# Shaping a minibinder against a PadR family regulator

We start with a helical minibinder of 70 residues, seated against a PadR family transcriptional regulator from Pseudonocardiaceae. Its fourth helix supplies most of the interface, with help from the first and third.

Here is the target: MDTSQLLKGVLDLAVLAVLRTEDGYGYDVLRRLRAGGLDEVGDASVYGTLRRLYNAGLLTSYVVPSEEGPHRKYYSLNEPGRQRLAESGRTWRSFAHTLDDLLGVVA

And here is the starting design: MTEEEREEMIERMIEIGRDAYGYEDPEEVRKLAEEAIRLDPAADSYVGKPEKIMMFFADFLEEYEEAANQ

Here is the predicted structure of the unmutated complex.
């Protein structure tokens, strides 16, 4: 099982976590995910995730004109998004702890 | 941009429409991609730049979806 299969279950959480720190446009979020160690995440997956979270009412957006090139659509975590991040973070920590116990991981 | 470069850019835009936005009809996405290129005088400058192509077409498609939902 490669990292991309693991990521399918948690990409929403990862994107919310990135946006908690600072607003970001799609490619900025992608770069921050990769810098955090998720090297295999693709641009389409990030853009699709942002679209899904936005349509679910968990993000707001605003456009910043660019001096050259495409405008940047920034996403910002709203209060329902912060609540989803907190809930999903707790669920992930519980799941990860359980799996580590099953695997017999000491540290 | 050359016709080869334009076609490569459109092929990438078709993939973007399918993979990020769920548009499964490549002929429909091609029409949207051609319209996006026609409307942006800077489109030539995105050739060979995956980040700029993604940002460019995502902006267009999201506006397109917003208009359709009104």
């Amino acid at each position: 099982m490669d990292t991309s299969q693991l990521l399918k279950g948690v990409l929403d959480l990862a994107v919310l976590a990135v946006l908690r720190t600072e607003d970001g446009y799609g490619y900025d979020v992608l770069r921050r995910l990769r810098a955090g160690g998720l090297d295999e995440v693709g641009d389409a997956s990030v853009y699709g995730t942002l679209r899904r979270l936005y349509n679910a009412g968990l993000l707001t957006s605003y456009v910043v004109p660019s001096e050259e090139g495409p405008h940047r659509k920034y996403y910002s975590l709203n209060e329902p998004g912060r609540q989803r991040l907190a809930e999903s973070g707790r669920t992930w920590r519980s799941f990860a702890h359980t799996l580590d116990d099953l695997l017999g991981v000491v540290a | 941009m050359t016709e080869e470069e334009r076609e490569e850019m459109i092929e990438r835009m078709i993939e973007i429409g399918r993979d990020a936005y769920g548009y499964e009809d490549p002929e429909e996405v091609r029409k949207l991609a051609e319209e996006a290129i026609r409307l942006d005088p800077a489109a030539d400058s995105y050739v060979g730049k995956p980040e700029k192509i993604m940002m460019f077409f995502a902006d267009f498609l999201e506006e397109y979806e917003e208009a359709a939902n009104q």

Nonpolar side chains on helix 4 lie against the target's Y25, Y27, Y47 and P70, and salt bridges surround them. Every structure and outcome we discuss is a computational prediction, untested by experiment. We build each mutant from the best design so far, the reference, and judge it against that design.

## M55D

The binder's M55, on helix 4, nestles against the target's Y25, P70 and R72. Here's the takeaway for M55D: predicted binding deteriorates sharply. The mutant has no reliable placement on the target, probably because a short, charged aspartate cannot replace methionine's nonpolar packing.

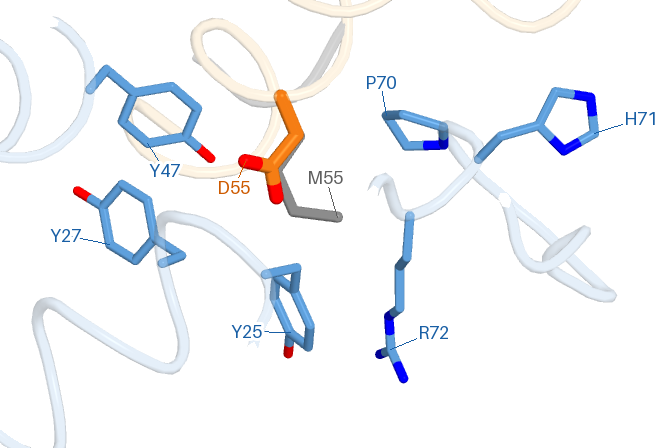
M55D overlaid on the reference pose near target Y25, P70 and R72, with the old side chain gray, the new one orange and target residues blue. These views use one predicted model apiece and draw its polar contacts as dashes; the text goes by what most predictions agree on, which may be fewer bonds.

## E66P

Late in helix 4, the binder's E66 forms a salt bridge with target K73. Given E66P, we would expect greatly diminished binding. No convincing complex emerges. Proline removes the charge and lacks a backbone amide hydrogen, so it may also disrupt the helix.

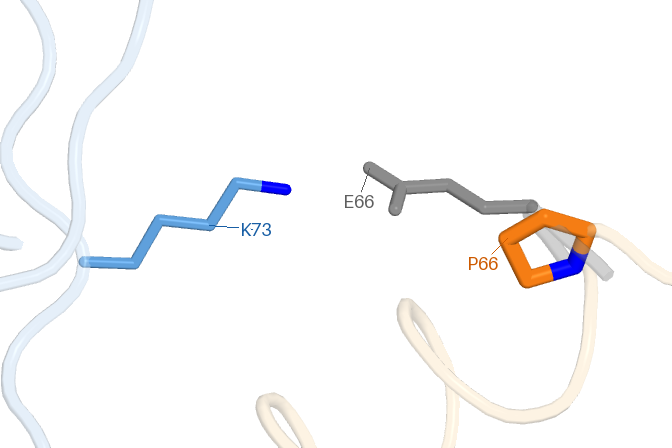
E66P overlaid on the reference pose, beside target K73.

## Y21L

On helix 1, the binder's Y21 rests against target R51 and makes a backbone hydrogen bond to it. Note that Y21L is predicted to weaken affinity severely. The binder's position becomes uncertain, perhaps because leucine lacks a broad, flat face to lay against arginine.

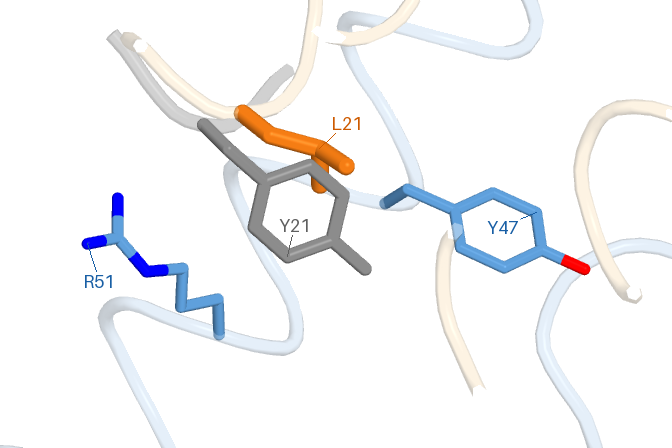
Y21L overlaid on the reference pose, with target Y47 and R51.

## E51F

Back on helix 4, the binder's E51 touches target Y27 and pairs with target R31. Carrying E51F, the binder is badly impaired in modelled binding. It finds no dependable pose, and phenylalanine plausibly brings too much bulk to a partly polar site.

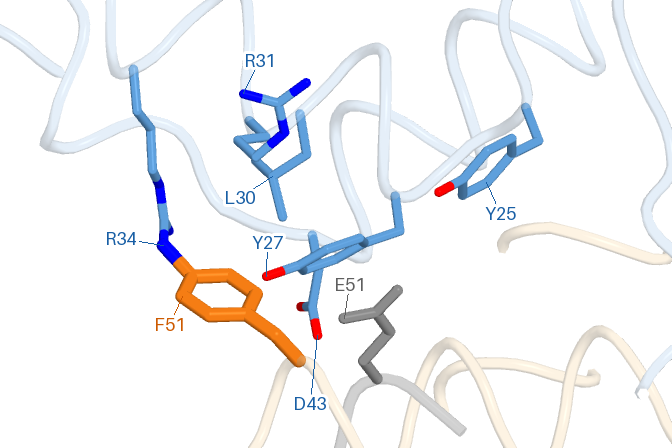
E51F among target residues including Y27 and R31.

## E62D

The binder's E62, also on helix 4, reaches a target strand, making a salt bridge to K73 and a hydrogen bond to Y75. The computed outcome of E62D is a large improvement in binding, and this mutant becomes the reference.

Aspartate keeps the salt bridge, though the hydrogen bond is absent here. A shorter, less flexible acid may hold the lysine at a better distance, but the contacts alone don't explain so large a gain.

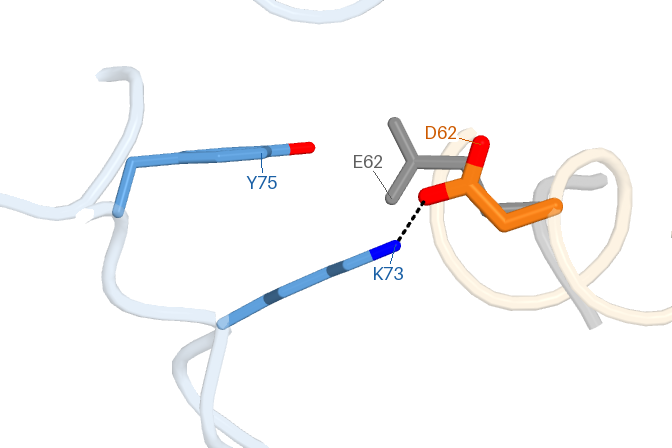
E62D beside target K73 and Y75.

## A20E

The binder's A20, on helix 1, sits against A44 in a target helix. With A20E, predicted binding comes out far weaker than for the reference. We get no trustworthy arrangement of the pair. Where two alanines meet, there is probably little room for a long, charged side chain.

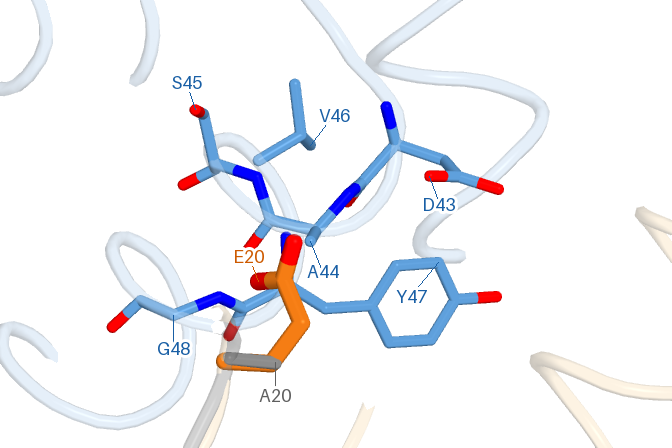
A20E overlaid on the reference pose, along target D43 through G48.

## E51W

We return to the binder's E51, which meets target Y27 and R31 in the starting design. The takeaway for E51W is that modelled binding falls steeply. As with phenylalanine, the pose is unresolved, suggesting that large aromatics are poor substitutes for this flexible acid.

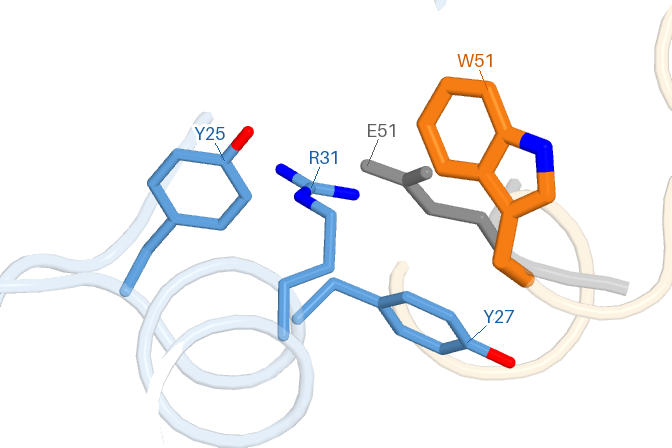
E51W overlaid on the reference pose, near target Y25, Y27 and R31.

## R12Y

From helix 1, the binder's R12 makes a salt bridge to target D43. Given R12Y, we would expect much poorer binding. The mutant cannot be placed with confidence, likely because neutral tyrosine cannot supply that charge pairing.

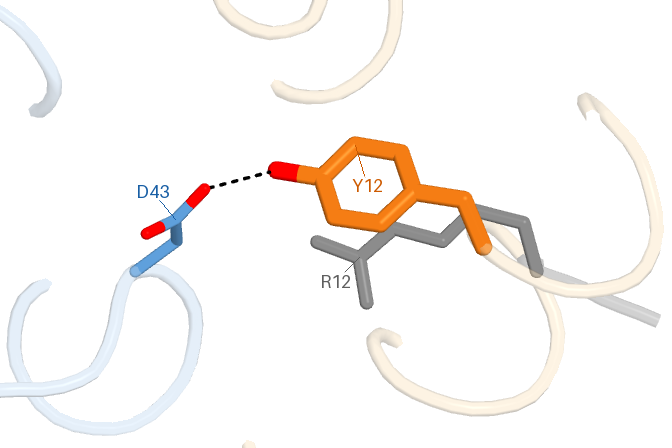
R12Y beside target D43.

## D19Y

The binder's D19, on the same helix, only grazes target A44. Notice that D19Y greatly weakens predicted affinity. Tyrosine brushes that alanine just as lightly, so the contacts leave this loss unexplained.

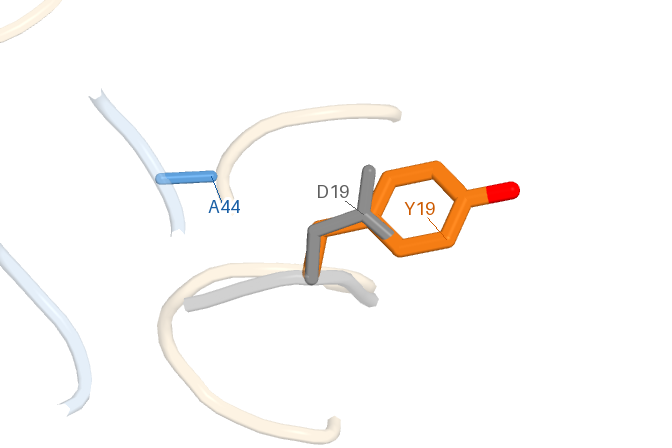
D19Y near target A44.

## D62Q

The binder's D62 holds its salt bridge with target K73. Carrying D62Q, the binder falls far behind the reference in computed binding.

Glutamine leans on target Y54 and hydrogen bonds to target Y75. The binder's M55, D59 and E66 also gain contacts, with the target's Y27, K73 and Y54 respectively. But the salt bridge is gone, and the added packing apparently cannot make up for the missing charge.

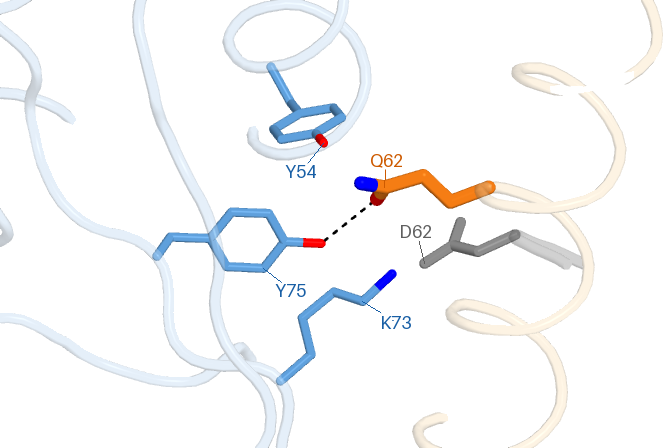
D62Q with target Y54, K73 and Y75.

## A58S

Midway along helix 4, the binder's A58 lies against target Y47. The predicted outcome of A58S is essentially unchanged binding, so the reference keeps alanine. Serine preserves the contact, presumably because it is still small. The binder's K52 gains a hydrogen bond to the backbone of target E68, without evident benefit.

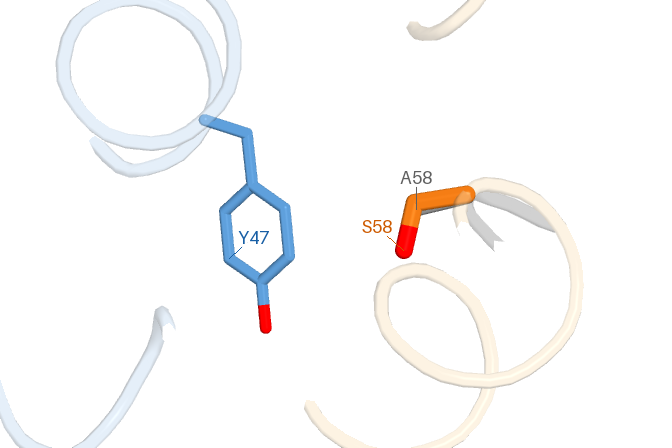
A58S beside target Y47.

## K52Y

The binder's K52, on helix 4, touches P70 in a target loop. With K52Y, modelled binding comes out stronger, and the change joins E62D in the reference.

Tyrosine covers both G69 and P70 of that loop, while the binder's M55 picks up target Y27. Glycine leaves the backbone accessible and proline stacks well on aromatics, so a ring likely suits this surface.

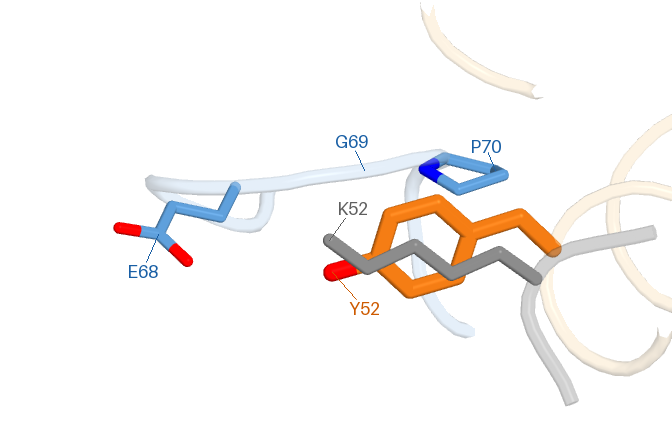
K52Y beside target E68, G69 and P70.

## D59R

Two turns along, the binder's D59 rests on target H71 and hydrogen bonds to it. Here's the takeaway for D59R: predicted binding improves, and we carry this change forward too.

Arginine gives up the hydrogen bond but stays against target H71 and extends to target V63. Its length probably helps by spanning loop and strand, since no new salt bridge appears.

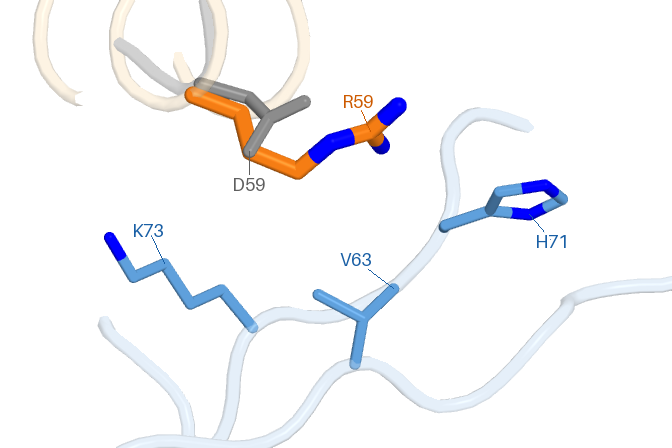
D59R with target V63, H71 and K73.

## M54L

The binder's M54, on helix 4, fits among the target's helical residues Y27, D43 and Y47. Given M54L, we would expect diminished binding. Leucine touches the same residues, but the binder's neighbouring M55 loses target Y27. A branched side chain may fit less comfortably and shift the local packing.

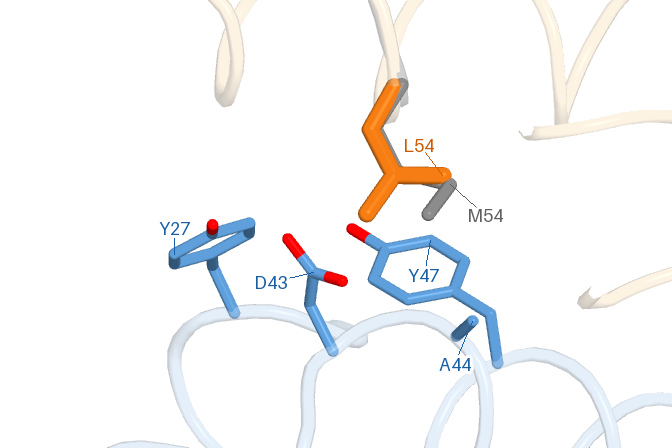
M54L among target Y27, D43, A44 and Y47.

## M54Y

Take that methionine again, between target Y27, D43 and Y47. Note that M54Y sharply lowers computed affinity.

Tyrosine contacts target D43, A44 and Y47 and hydrogen bonds to the A44 backbone, while the binder's E51 regains its salt bridge with target R31. Yet binder positions 54 and 55 both lose target Y27. Together with leucine, this suggests that methionine's flexibility keeps that patch well packed.

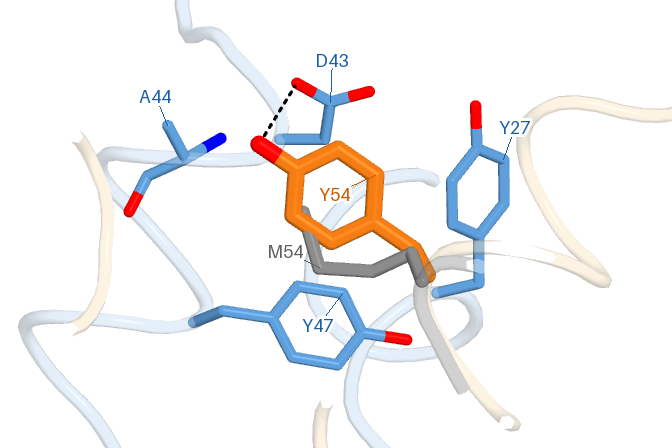
M54Y among target Y27, D43, A44 and Y47.

## Y21F

The binder's Y21 lies against target R51, with its backbone hydrogen bond. Carrying Y21F, which removes only the hydroxyl, the binder is impaired in predicted binding.

The ring still meets the arginine, but the hydrogen bond disappears. Farther off, the binder's M55 loses target Y27, and its D62 and E66 lose hydrogen bonds to target Y75 and Y54. Since leucine fares badly too, both ring and hydroxyl probably help seat the binder.

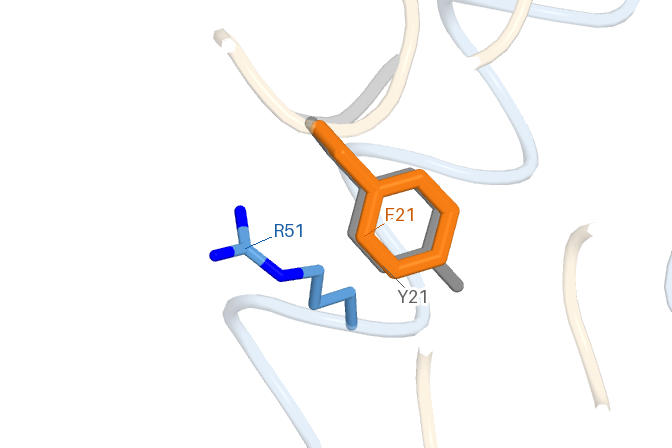
Y21F beside target R51.

## K52Y/D59R/E62D

The best design overall carries K52Y/D59R/E62D. Its interface is confidently modelled, and its predicted binding is far better than the starting design's.

Here is its sequence: MTEEEREEMIERMIEIGRDAYGYEDPEEVRKLAEEAIRLDPAADSYVGKPEYIMMFFARFLDEYEEAANQ

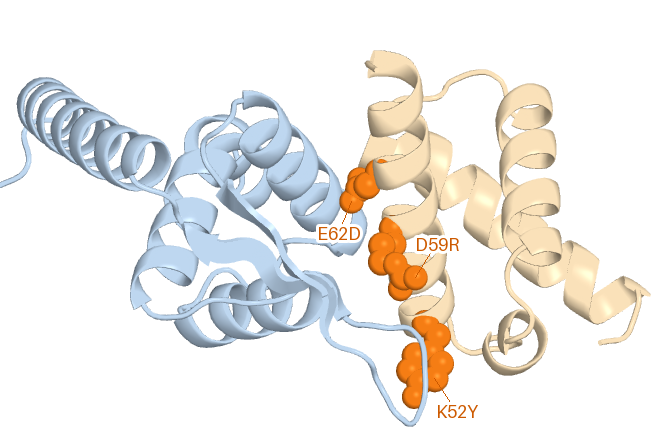
The whole final complex, with the target pale blue, the binder pale orange and the K52Y/D59R/E62D side chains as orange spheres.

So what does this target want? On the binder's helix 4, the predictions favor flexible methionines at 54 and 55 against the target's tyrosines, and a small residue, alanine or serine, at 58. They favor an aromatic at 52, joining the binder's Y46 and F56 around target P70, and a long arginine at 59 reaching target V63 and H71. On helix 1, they favor alanine at 20 and tyrosine at 21.

Around that packing, the favored design matches charges: binder D62 with target K73, binder R12 with target D43, and binder E65, never varied here, with target R51. At 62, the shorter acid is preferred.

The predictions argue against acids at binder positions 20 and 55, bulky aromatics at 51 and 54, leucine at 21 and 54, tyrosine at 19 and proline at 66. They also discourage giving up the hydroxyl at 21 or the charges at 12 and 62, even when, as with D62Q, new contacts appear elsewhere.